# Fitting an antibody to a MIP18 family-like protein

We began with an antibody Fv whose loops lay across a largely helical face of its target, a MIP18 family-like domain-containing protein from Lactobacillaceae.

The target: MLREAAKLSKTETAVMTALADVIDPELGIDMVNLGLIYNVTVVDGHCDIAMTLTTMGCPLGNMLDDAITEAALSVDGVTECDIHLVWEPAWNMGMMTRYAKVALGIHE

The starting design: VH: QVQLQQSGDDLVKPGASVKLSCKASGYSFLYSAIDWIKQRPGQGLEWIGRILPLQAFTYYNEIFKGKATLTVDISSSTAYIQLSSLSSEDSAVYFCARYIITKKALVYWGQGTSVTVSS VL: DIQMTQSPASLSASVGETVTITCRTSGDIGNKLAWYQQKQGKSPQLLVYNANKLADGVPSRFSGSGSVTQYTLKISSLQPEDFGNYYCQHGDLDSSTFGGGTKVEIK

Nothing here was measured; every structure and outcome came from computational prediction. Numbering runs sequentially along each chain, and antibody residues carry the label VH or VL.

CDR-H2 covered the target around Lys10 and Thr13, CDR-H3 followed that helix toward Asp21, and CDR-H1 reached Val32, Asn33 and Tyr99. VH Lys104 and VL Lys32 formed salt bridges with target Asp76, which also had the like-charged VL Asp92 for a neighbour.

## Candidate 1

With VH S28N, Q55R and K104R, predicted binding came out far weaker than for the starting design. Originally, VH Ser28 hydrogen-bonded to target Asn33, VH Gln55 rested on target Leu8 and Thr13, and VH Lys104 held target Ser74 and Asp76. The variant could not be placed reliably, so we had no new contacts to explain the loss.

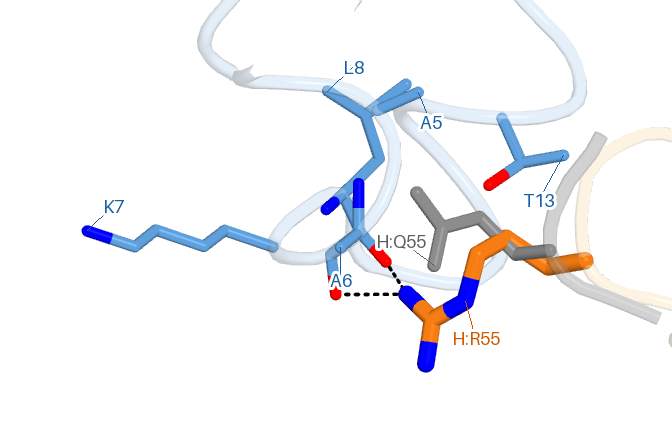
VH Q55R, with the old side chain in gray, the new one in orange, and target residues including Leu8 and Thr13 in blue. Throughout, dashed lines are the polar contacts of just the one model drawn; the description keeps to bonds found in a majority of the models.

## Candidate 2

Benchmarked against the starting design, the variant with just VH S28N and Q55R ranked far lower for predicted binding. VH Asn28 kept the hydrogen bond to target Asn33, and VH Arg55 bonded to the target backbone at Ala6 and Leu8. Those reasonable-looking contacts did not explain the drop, though extra positive charge near target Lys10 may have been costly.

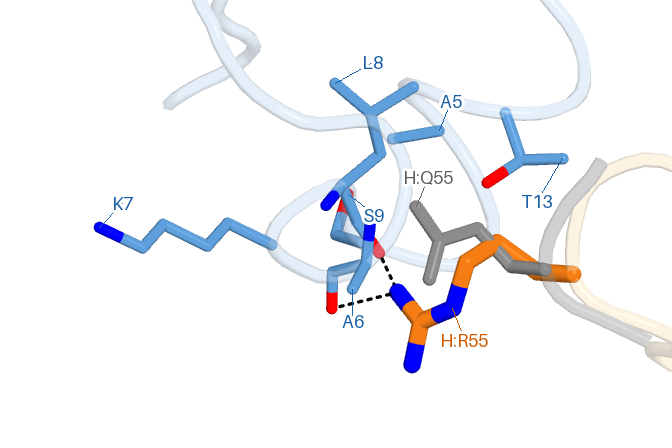
VH Q55R beside target Ala6, Leu8 and Thr13.

## Candidate 3

When VH S32H and VL L93Y were introduced into the starting design, predicted binding declined sharply. VH Ser32 had only grazed target Thr17, while VL Leu93 had touched target Ala14 and made a backbone hydrogen bond to Asp76. The larger rings may have crowded the interface, but no dependable arrangement emerged to show it.

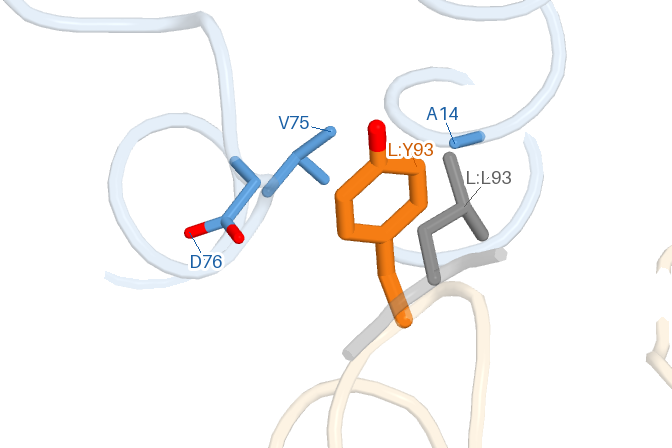
VL L93Y with target Ala14, Val75 and Asp76.

## Candidate 4

With VH Y31V, A33T and I101W, modelled binding came out weaker than for the starting design. VH Val31 kept target Val32 and added Ala20, VH Thr33 still skimmed target Thr17, and VH Trp101 covered target Ala14, Thr17 and Ala18 as isoleucine had.

Farther away, VH Tyr27 gained target Asp30 and Tyr99, but VH Thr102 lost target Ala18 and VL Leu93 lost target Ala14 and Asp76. Perhaps the bulky tryptophan shifted the antibody on the helix.

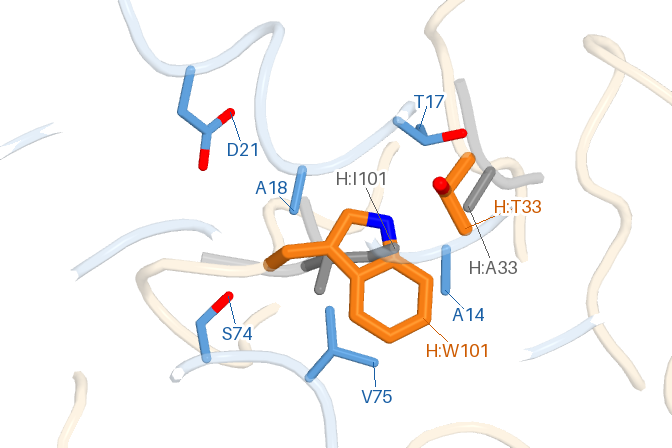
VH I101W and A33T with target Ala14, Thr17 and Ala18.

## Candidate 5

Set against the starting design, the candidate carrying VH I100L and VL L93Y ranked far lower for computed binding. VH Ile100 had scarcely reached target Asp21, and VL Leu93 had sat against target Ala14 and Asp76. The new complex was too uncertain to read. Suspicion fell on the tyrosine, shared with candidate 3, although it was never tried alone.

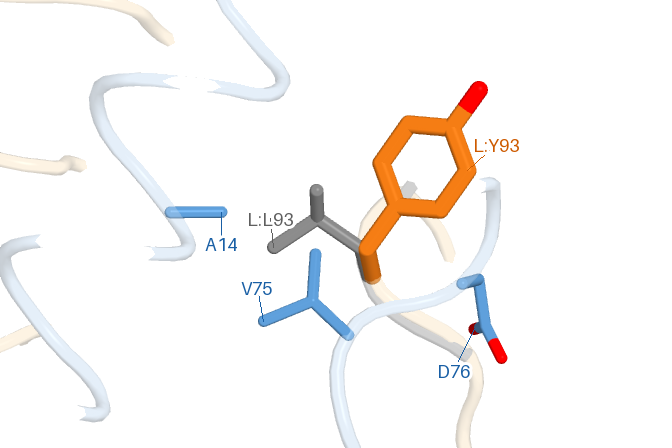
VL L93Y near target Ala14, Val75 and Asp76.

## Candidate 6

When VH S28N, Q55R and F57D were introduced into the starting design, predicted binding improved. VH Asn28 kept the contacts with target Asn33 and Tyr99 and added packing against Asn33. VH Arg55 lay along target Ala5, Leu8 and Thr13, bonding to the Leu8 backbone. Where VH Phe57 had covered target Ser9, Lys10 and Thr13, aspartate touched only Lys10.

Now recall candidate 2, which differed only in lacking VH F57D. That substitution made the difference in this background, plausibly because a negative charge suited target Lys10 and offset the new arginine. We carried all three forward as the best design so far.

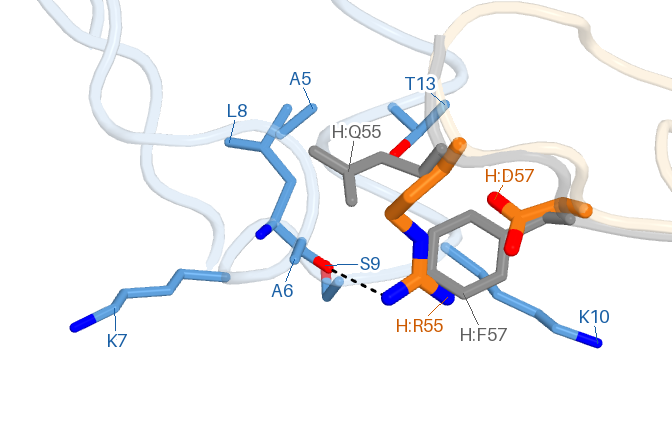
VH Q55R and F57D with target Ala5, Leu8, Lys10 and Thr13.

## Candidate 7

With VH Y31A, L54V and R55S, predicted binding came out far weaker than for the best design so far. Each side chain shrank. VH Tyr31 had leaned on target Val32, while VH Leu54 and Arg55 together covered target Ala5, Leu8, Thr13 and Met16. Lost packing was a likely cause, though no trustworthy placement confirmed it.

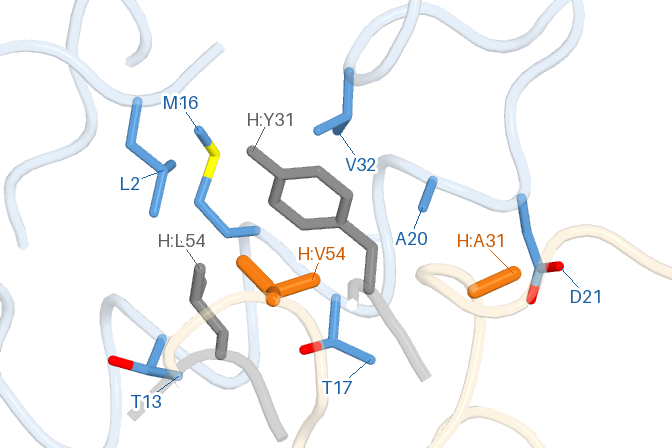
VH L54V and Y31A with target Thr13, Met16 and Val32.

## Candidate 8

Benchmarked against the best design so far, the variant with VH N28R, VH D57N and VL D92G ranked far lower for predicted binding. It gave up the amide bonded to target Asn33 and the negative charge beside target Lys10. Removing the like charge near target Asp76 did not rescue the combination, whose new contacts remained unresolved.

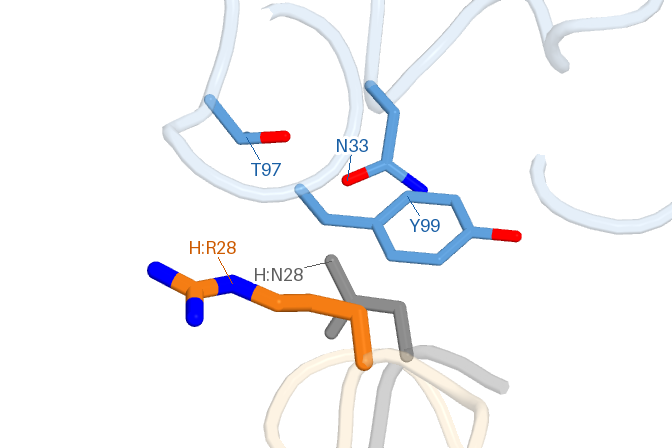
VH N28R with target Asn33, Thr97 and Tyr99.

## Candidate 9

When VH Y27F, N28L and R55S entered the best design so far, modelled binding declined steeply. VH Phe27 lost a faint touch on target Tyr99, and VH Leu28 met target Asn33 without a hydrogen bond. VH Ser55 bonded to target Thr13 but surrendered arginine's packing and backbone bond. These losses apparently outweighed new contacts from VH Tyr31 to target Met16 and from VH Arg98 to target Asp21.

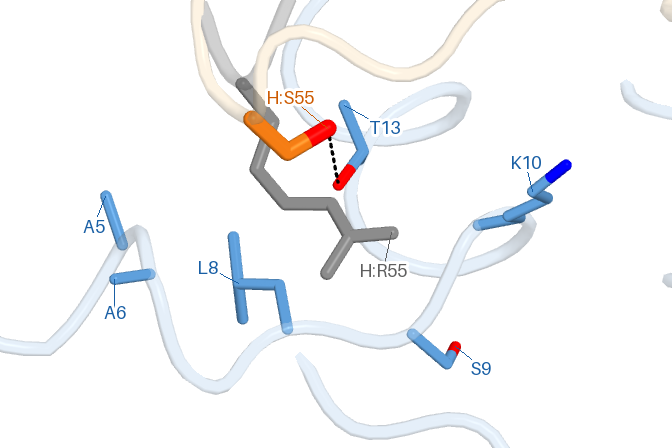
VH R55S beside target Ala5, Leu8 and Thr13.

## Candidate 10

With VH L54F and VL D92E, computed binding came out far weaker than for the best design so far. VH Phe54 kept target Ala5 and Thr13 but traded Met16 for Leu8, against which VH Arg55 no longer packed. VL Glu92 left a negative charge beside target Asp76. The ring may have displaced its neighbour, or the longer acid may have worsened repulsion; we could not separate the two.

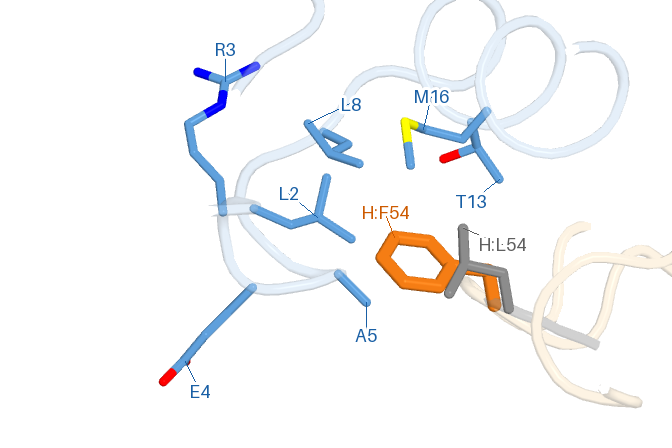
VH L54F among target Ala5, Leu8, Thr13 and Met16.

## Candidate 11

Compared with the best design so far, the VH L52T and Y59W variant ranked far lower for predicted binding. VH Leu52 had rested on target Thr13 and Ala14, and VH Tyr59 on target Lys10. Threonine offered less nonpolar surface and tryptophan needed more room, but without a credible model of the complex, either explanation remained a guess.

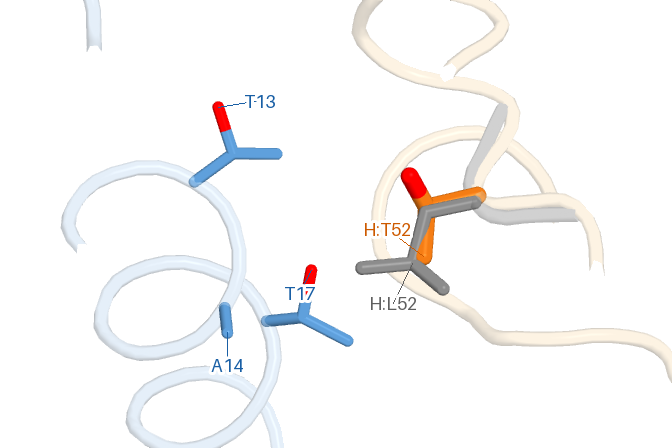
VH L52T with target Thr13, Ala14 and Thr17.

## Candidate 12

When VH R55K, VH I100L and VL L93M were introduced into the best design so far, predicted binding declined. VH Lys55 reproduced arginine's contacts, including the bond to the backbone of target Leu8. VH Leu100 still just brushed target Asp21, and VL Met93 kept leucine's contacts while adding packing against target Asp76. The contacts offered no clear reason for the decline.

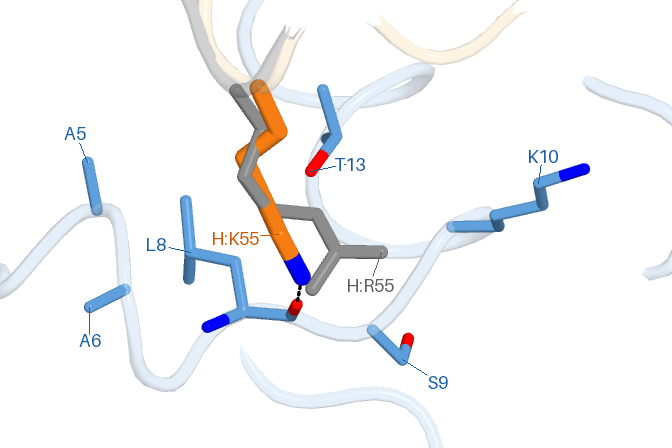
VH R55K beside target Ala5, Leu8 and Thr13.

## Candidate 13

With VH G26R, VH R55K and VL L93E, modelled binding came out far weaker than for the best design so far. VH Gly26 had lain at the fringe of target Tyr99, VH Arg55 along target Leu8, and VL Leu93 against target Ala14. No reliable geometry emerged. Another acid near target Asp76 could have been unfavourable, as could losing a flexible glycine.

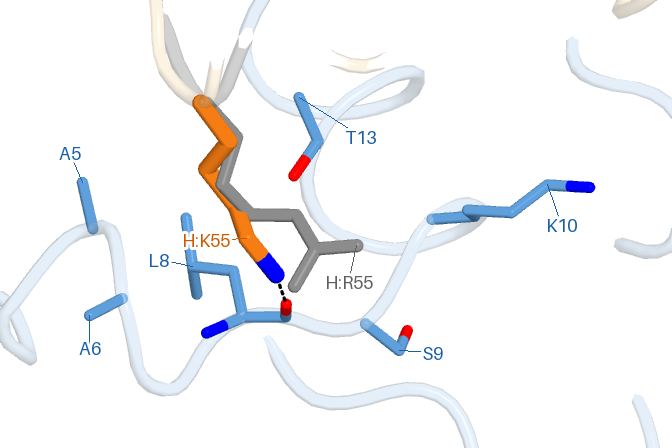
VH R55K with target Leu8, Ser9, Lys10 and Thr13.

## Candidate 14

Benchmarked against the best design so far, the VH Y59E and K104L variant ranked far lower for predicted binding. It removed the ring lying on target Lys10 and the amine that engaged target Ser74 and Asp76, and its position on the target was uncertain. Notice that another acid near target Lys10, however attractive on paper, could not carry this pair.

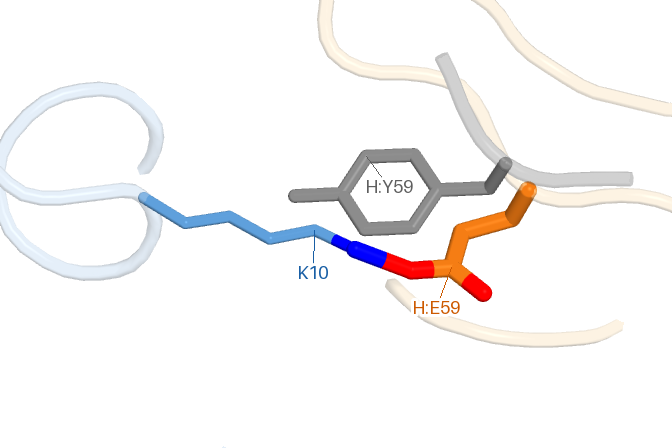
VH Y59E beside target Lys10.

## Candidate 15

When VH Y27W and P53S were introduced into the best design so far, predicted binding improved. Direct contacts did not explain it: VH Trp27 only grazed target Tyr99, as tyrosine had, and VH position 53 made no lasting contact before or after.

Elsewhere, VH Arg98 gained a salt bridge to target Asp21, while VH Thr102 stopped packing against that residue. The loops may have settled differently, though neither substitution could be credited alone. Both were carried forward.

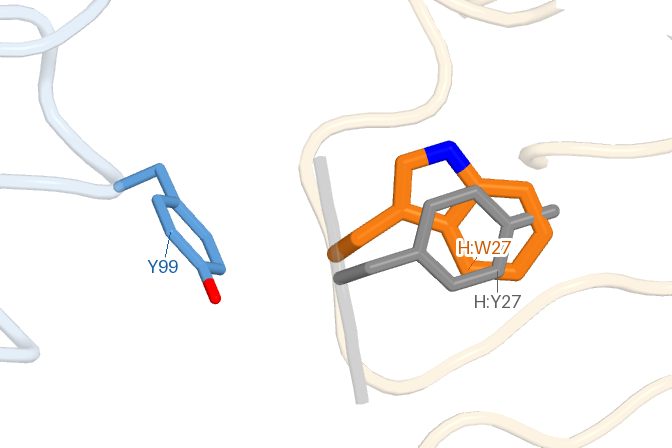
VH Y27W beside target Tyr99.

## Candidate 16

With VH A56S and K104R, predicted binding came out about equal to the best design so far. VH position 56 still made no steady contact. VH Arg104 kept the bond to the backbone of target Ser74 and packed against that residue, but lost the salt bridge to Asp76. VH Thr102 also lost its hold on target Ala18 and Asp21. The new packing may have compensated, and neither substitution was kept.

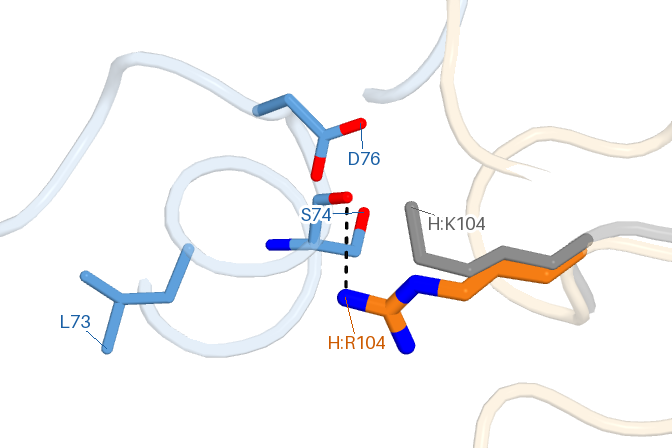
VH K104R with target Leu73, Ser74 and Asp76.

## What this target wants from a binder

The best design overall was candidate 15, carrying VH Y27W, S28N, P53S, Q55R and F57D. It was predicted to bind better than the start, with a confidently modelled interface.

Its sequence: VH: QVQLQQSGDDLVKPGASVKLSCKASGWNFLYSAIDWIKQRPGQGLEWIGRILSLRADTYYNEIFKGKATLTVDISSSTAYIQLSSLSSEDSAVYFCARYIITKKALVYWGQGTSVTVSS VL: DIQMTQSPASLSASVGETVTITCRTSGDIGNKLAWYQQKQGKSPQLLVYNANKLADGVPSRFSGSGSVTQYTLKISSLQPEDFGNYYCQHGDLDSSTFGGGTKVEIK

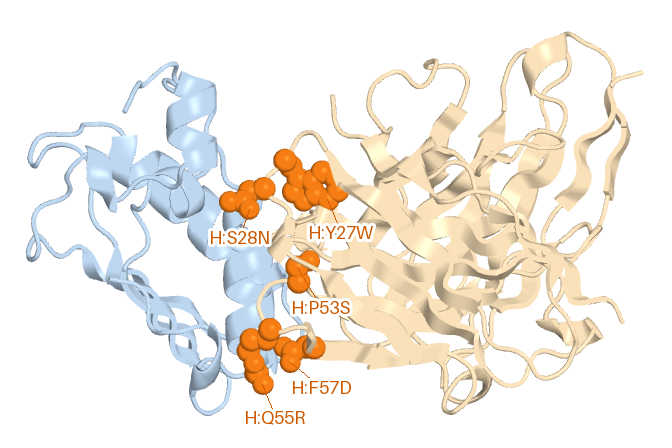
The whole final complex, with the target in pale blue, the binder in pale orange and side chains changed from the start as orange spheres.

So what did the predictions favour? At the centre, they favoured medium-sized nonpolar side chains, VH Leu52, Leu54 and Ile101 and VL Leu93, against the target helix from Thr13 to Ala18. Alongside, they favoured a long VH Arg55 reaching the backbone of target Leu8 and Ser9, provided acidic VH Asp57 joined VH Tyr59 at target Lys10.

Around that centre, the favoured design set hydrogen-bonding VH Asn28 at target Asn33, aromatic VH Tyr31 on target Ala20 and Val32, and VH Arg98 and Thr102 as polar partners for target Asp21. Positive charges at VH 104 and VL 32 served the target's Ser74 to Asp76 stretch.

The warnings came from combined substitutions, so they remained tentative. The predictions favoured avoiding bulky rings at VH 54, VH 101 and VL 93, another acid near target Asp76, and the loss of charge at VH 104. They also argued against shortening VH Arg55, or introducing it without its acidic neighbour at VH 57.